Fitting a minibinder to the helices of a Borreliaceae integrase

A surface that mixes hydrocarbon with charge sets a binder two tasks: covering the greasy parts closely, and giving partners to the polar groups it cuts off from water. This site, on an integrase family protein from Borreliaceae, posed both. Its helices carried isoleucine, valine and tyrosines among asparagines, lysines and arginines. Every structure and outcome here was computed, and none was measured.

Target sequence: MKSTKKPTNKYQHKLIVLISTLNYMNLNLEQYTQSDILYYFNNNMKRNGQKPVKLKTLQSYLYKLKKEFKITINYHRHLGVNMGTEIYYELKYPKKECYSIINKLFRDKKANRHKNRVNEYLKKNL

Starting minibinder, 84 residues: MTEEERRERARAEAREKLAEFVEEYGIDEAAARAAERFFEDLMREAERHPRRRPGGGRPVFDEAFVLFQFDVYLDLLALRLEER

Predicted starting complex, target first:
Amino acid sequence: MKSTKKPTNKYQHKLIVLISTLNYMNLNLEQYTQSDILYYFNNNMKRNGQKPVKLKTLQSYLYKLKKEFKITINYHRHLGVNMGTEIYYELKYPKKECYSIINKLFRDKKANRHKNRVNEYLKKNL
Amino acid sequence: MTEEERRERARAEAREKLAEFVEEYGIDEAAARAAERFFEDLMREAERHPRRRPGGGRPVFDEAFVLFQFDVYLDLLALRLEER
């Protein structure tokens, strides 16, 4: 039994693309909405051979960047006179450091799964 | 600065990014040429579909956006190489 296609961690890849997208937009755009984030994110997803996501899915990723990975800070900014308020997502660290944080967490999660399998094996063979 | 000059600067920056990537990750010639083709496709798309820059105005060649797309490509490639 031999896999000719290595499983891709699409969730990790999507987080990398999202971080890059936020970095670009924060440096280059005066104003943006979540719909703009979705547009740029999906543009890069398509260019890299992946299917676009829906807004609700993107919102889930944004929530996780703040809550689980703790690499974004949310703040509210007015879009202009009578334009209302929109949420903005500032990266707490430079882009490459954000990548390192994400990648380390995924490596640690993989290592913990292996450790747990070994521990379960040892318990069964006592 | 003219659009042609901005295009040439974008190409020079992309070549530099790729050269640094090749040195760091040791990718083979086929992978490097694939990255070059990806970048040239980005340039071709940007020339056919100019984008509105921040602050409004008429659509122009957006080298920052093209380089952003190339950065994403390289960042994902690096991740795949680190996964083995």

The binder's third helix supplied most of the starting interface. Its F65 and F68 lay against the target's Y24, its L76 against the target's I16 and V17, and its D75 paired with the target's K95. The second helix met the target's R47. Each mutant was made from the running best, initially this design, and compared with it.

Y73I+R84M ranked far lower. Binder Y73 had only grazed the target's N48, and R84 had no lasting partner. The mutant could not be placed with confidence, and those sparse contacts did not explain why.

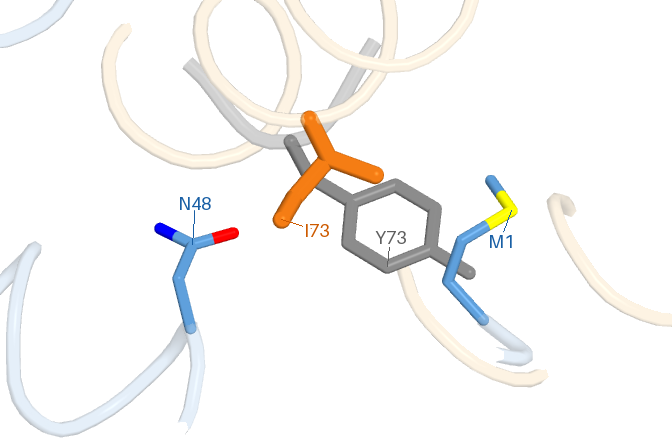
Y73I near target M1 and N48, with the old side chain in gray, the new one in orange and target residues in blue. Only one of the repeated predictions is pictured each time, with dashes for its possible hydrogen bonds; the description keeps to bonds found in a majority of the models.

P54T+D75F underperformed in silico. Phenylalanine at 75 touched the target's I16 and Y99, but gave up aspartate's salt bridge to K95 and hydrogen bond to Y99. In the binder's loop, threonine lost proline's contact with target L29. The added hydrophobic contact apparently did not cover these losses.

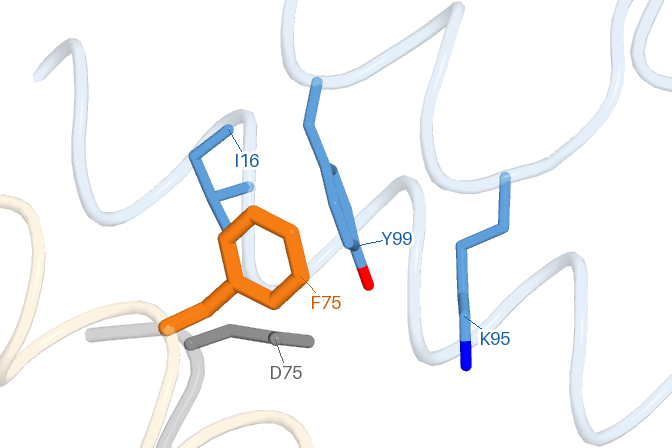
D75F with target I16, K95 and Y99.

With Y73K+L76F+R84V, predicted affinity decreased sharply. Leucine at 76 had nestled among the target's H13, I16, V17 and N48, whereas phenylalanine kept only H13, suggesting that a rigid ring fitted poorly. Lysine at 73 skimmed target N48 as tyrosine had, and position 84 stayed unengaged.

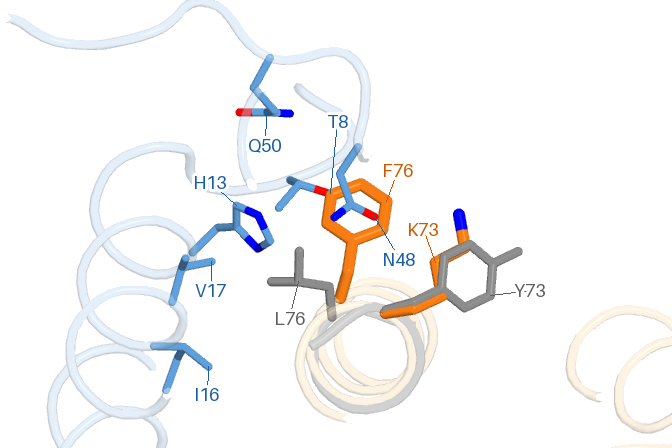
L76F and Y73K with target H13, I16, V17 and N48.

Y73Q+R80T ranked worse. Glutamine gained a hydrogen bond to the target's N48, while threonine lost arginine's faint touch on H13. Binder R51 also lost its bond to target Y40. A new hydrogen bond need not be a net gain, since both partners must first give up water.

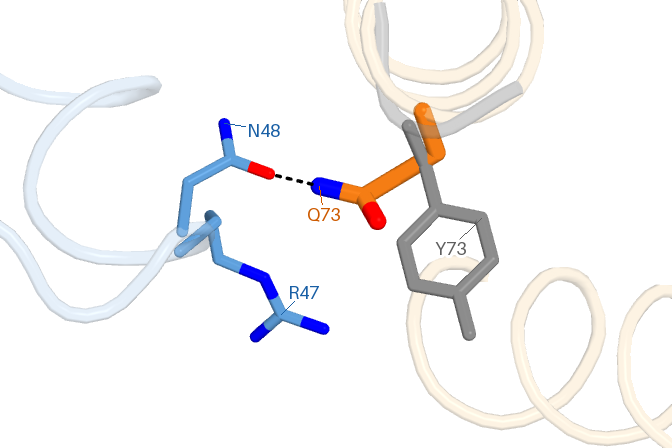
Y73Q with target R47 and N48.

F68W+E83N+R84Q outperformed the start in silico and became the running best. Tryptophan kept phenylalanine's contacts with the target's S20, T21, Y24 and N44, reached Y40, and hydrogen bonded to the side chain and backbone of S20. An indole offers a broad face and an NH donor, a good match for this partly polar patch. Positions 83 and 84 made little or no contact, so tryptophan was the likeliest contributor, though it was not tested alone.

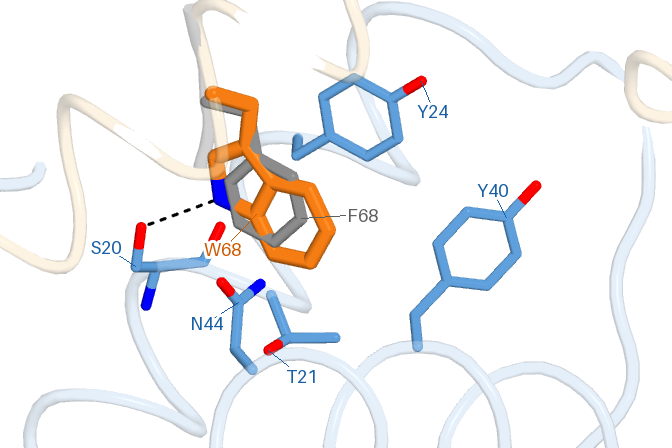
F68W with target S20, T21, Y24, Y40 and N44.

W68F+V72H was predicted to be highly damaging. It removed the indole and replaced a small valine, seated against the target's V17 and N44, with a larger polar ring. Crowding was possible, but no reliable binding arrangement emerged to check.

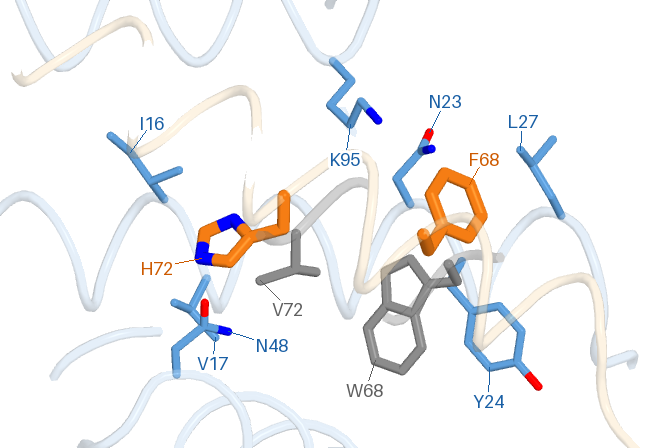
W68F and V72H with target I16, V17, Y24 and N48.

W68F+D71N also ranked far lower. Phenylalanine touched the same target residues as tryptophan but could not hydrogen bond to S20. Position 71 stayed at the fringe of target K95, now without a complementary charge. Either loss could have mattered.

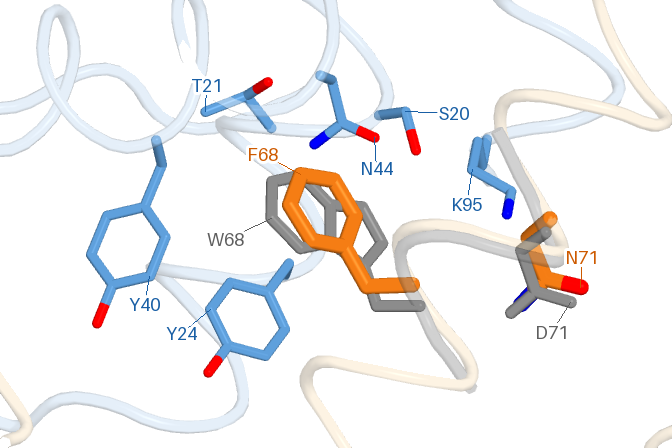
W68F and D71N with target S20, Y24, Y40 and K95.

Predicted affinity increased with A64R+Q69E, and both mutations were carried forward. Alanine had scarcely reached the target's Y24 and N28, while the longer arginine hydrogen bonded to N28. Glutamate kept glutamine's bond to target N43 and added a salt bridge to R47. Binder R51 and F65 also engaged N43, although R51 now lay near the like-charged R47. Better pairing of polar groups plausibly drove the gain.

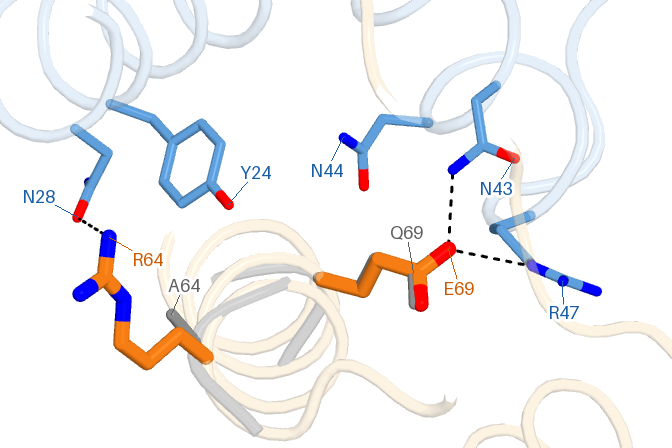
Q69E and A64R with target N28, N43 and R47.

E45K+V72F ranked lower. Lysine put a positive charge beside the target's R47, where glutamate had rested. Phenylalanine extended valine's contact with target N44 to I16, V17 and S20, but binder L76 lost I16, and R51 and E69 lost their bonds to N43. Repulsion, displacement of neighbors or both may have been responsible.

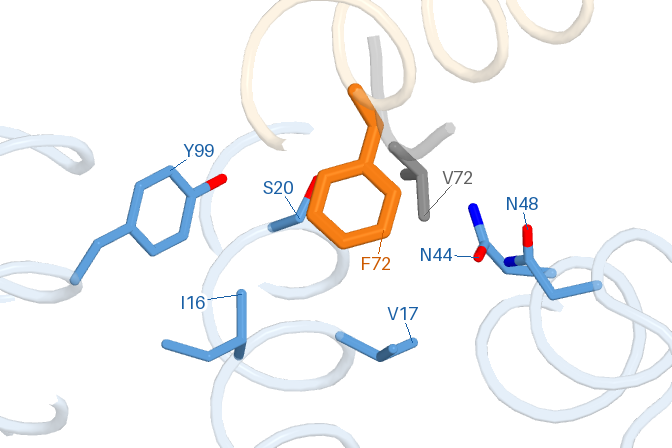
V72F with target I16, V17, S20 and N44.

R64K+N83R was predicted to be tolerated, with essentially no change in rank, and was not kept. Lysine preserved the hydrogen bond to the target's N28, suggesting that either long donor could serve. Arginine at 83 only brushed target T8, N9 and Q12, adding little to asparagine's light contact.

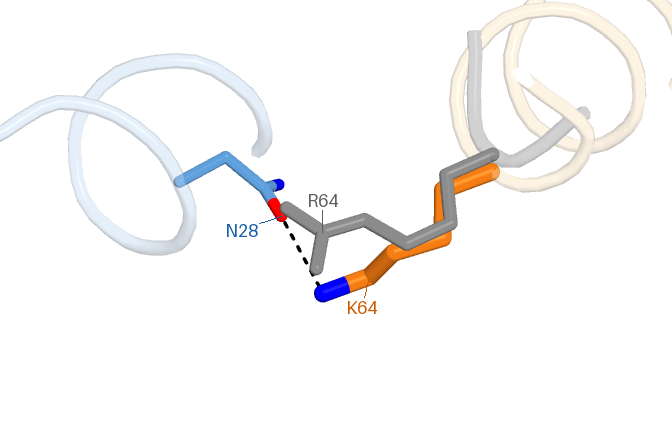
R64K with target N28.

E40A+E69A+L79Q ranked about level, leaving the running best in place. Binder position 40 had no stable contact either way. Alanine at 69 surrendered the links to target N43 and R47, while glutamine at 79 traded Q12 for I16 and a hydrogen bond to N103. The binder also shifted, pairing its R58 with target D36. Such gains may have offset the losses, so E69 appeared dispensable in this arrangement.

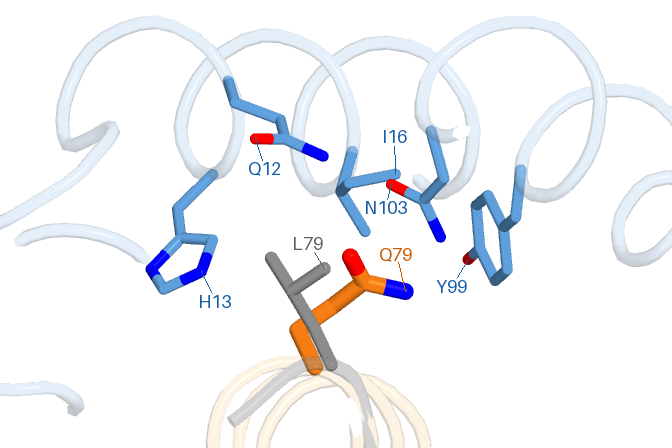
L79Q with target Q12, H13, I16 and N103.

E45M+F65K+D75S underperformed severely in silico. Methionine still leaned on the target's R47. Lysine at 65 retained target Y24 and Y40, but replaced an aromatic face with a positive charge near R47. Serine at 75 lost the K95 salt bridge and hardly reached Y99. Two well-matched contacts had been disturbed at once.

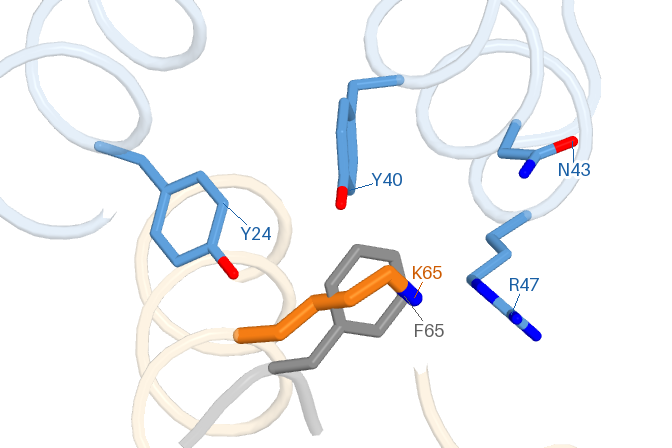
F65K with target Y24, Y40, N43 and R47.

For R64F+F65I, predicted affinity decreased. Phenylalanine at 64 could not donate the hydrogen bond to the target's N28 and only grazed Y24. Isoleucine at 65 held Y40 but lost Y24 and N43, hinting that hydrophobicity could not replace the ring's reach. A new salt bridge from binder R52 to target D36 apparently did not compensate.

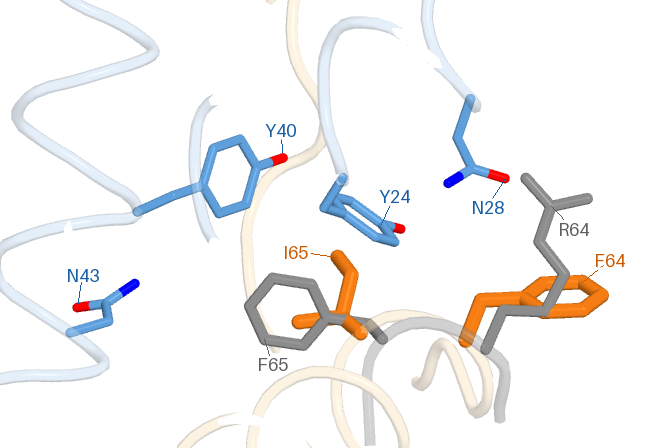
F65I and R64F with target Y24, N28, Y40 and N43.

W68S+Y73T ranked much worse. Of tryptophan's target partners, serine retained only Y24, and the hydrogen bonding to S20 vanished. Threonine at 73 remained marginal to target N48. Stripping a large ring from the middle of the interface was the more evident cost.

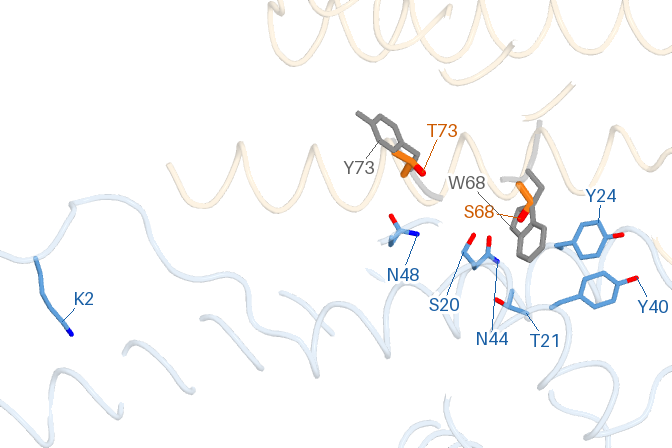
W68S and Y73T with target S20, Y24, Y40 and N48.

F65Y+L76K was predicted to be very damaging. Tyrosine hydrogen bonded to the target's N43 and kept Y40, but lost Y24. Lysine bonded to target Q50 and still touched H13 and V17, but left I16 and N48. Both exchanged close packing for a polar contact, seemingly a poor trade here.

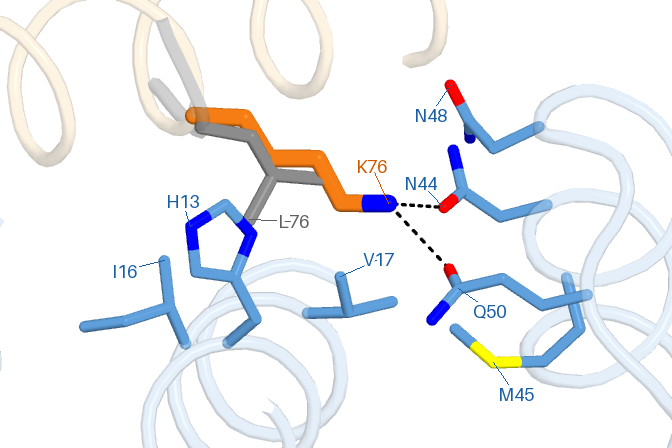
L76K with target H13, I16, V17 and Q50.

L79V+E82Y ranked higher and became the running best. Valine kept leucine's contact with the target's Q12 and exchanged H13 for I16. Glutamate at 82 had hardly met target N103, whereas tyrosine lay against N103 and R107, with a backbone hydrogen bond to R107. Aromatic rings sit well against amide and guanidinium groups, which may have helped extend the interface. Binder N83 also bonded to target Q12. Neither mutation was tested separately.

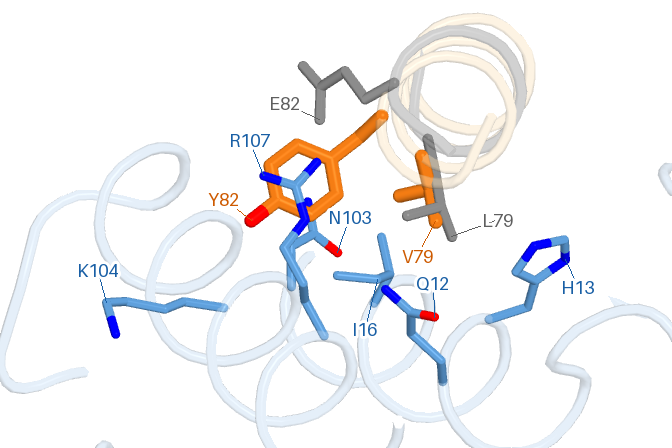
L79V and E82Y with target Q12, I16, N103 and R107.

Predicted affinity decreased steeply with D75L+L76Q+R80M. Leucine at 75 touched the target's I16 and Y99 but forfeited aspartate's polar bonds. Glutamine at 76 hydrogen bonded to target H13 while losing I16 and V17, and methionine lost arginine's contact with H13. The mutant had put hydrocarbon where a charge was paired, and an amide where hydrocarbon was covered.

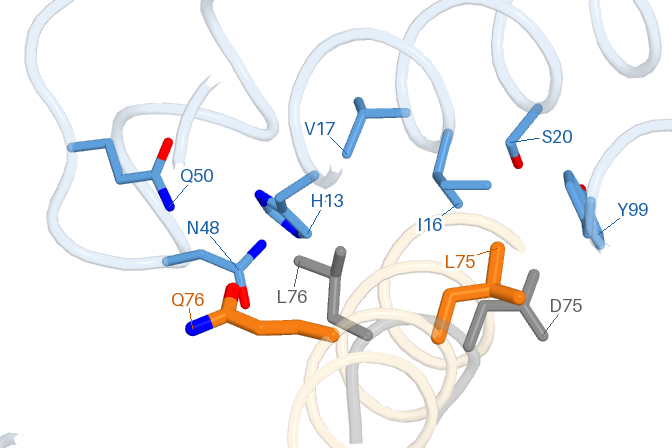
L76Q and D75L with target H13, I16, V17 and Y99.

E24R+E69D ranked worse. Binder position 24 lost a faint contact with the target's K96. Aspartate, one carbon shorter than glutamate, bonded to target N44 in place of N43 and R47, and the binder's F38 lost R47 too. Charge alone did not preserve these links, though alanine's earlier tolerance at 69 cautioned against blaming their loss entirely.

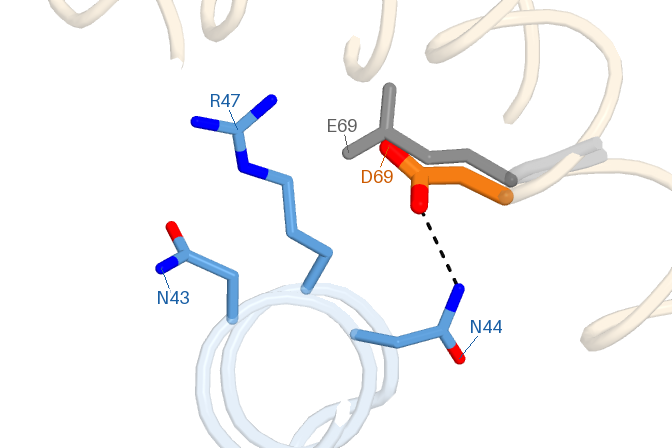
E69D with target N43, N44 and R47.

F65N+E69I+L76A ranked far below the running best. It removed the ring beside the target's Y24 and Y40, the acid facing R47, and most of the side chain covering I16 and V17. The predicted placement was too uncertain to divide the blame.

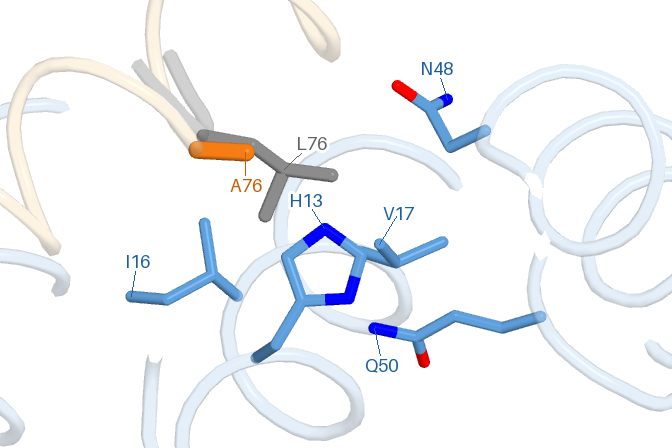
L76A with target H13, I16, V17 and N48.

The best design overall carried A64R+F68W+Q69E+L79V+E82Y+E83N+R84Q. It ranked far higher than the start, with a confidently predicted interface.

Final sequence: MTEEERRERARAEAREKLAEFVEEYGIDEAAARAAERFFEDLMREAERHPRRRPGGGRPVFDERFVLWEFDVYLDLLAVRLYNQ

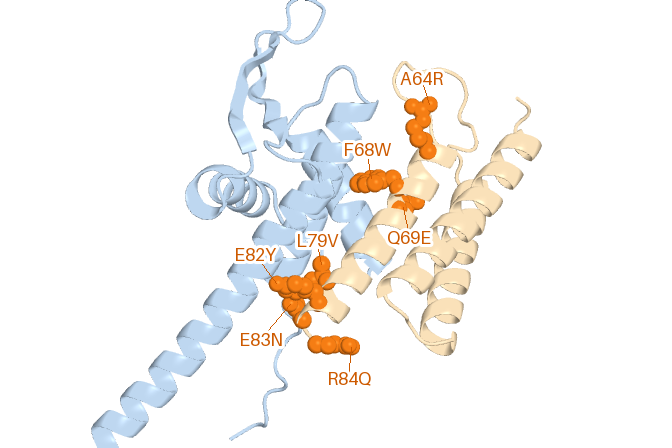
The final complex, with the target in pale blue, the binder in pale orange and side chains that differ from the start as orange spheres.

For this target, the predictions favored a binder helix with a closely fitted hydrophobic core. That meant phenylalanine at 65 against the target's Y24 and Y40, tryptophan at 68 with a hydrogen bond to S20, a small valine at 72, and leucine at 76 over I16 and V17. Farther along, they favored valine at 79 together with tyrosine at 82, the latter against target N103 and R107.

Around that core, they favored aspartate at 75 for the target's K95 and Y99, arginine or lysine at 64 for N28, and, less strictly, glutamate at 69 for N43 and R47. Binder F38, L42 and E45 also cradled R47.

The predictions disfavored mutants that brought lysine near target R47, enlarged binder position 72, removed the acid at 75, or traded packing at 65, 68 or 76 for polar groups. Every mutant replacing binder Y73 also ranked lower, for reasons its contacts did not reveal. Because mutations always came in groups, these preferences remain inferences about each position.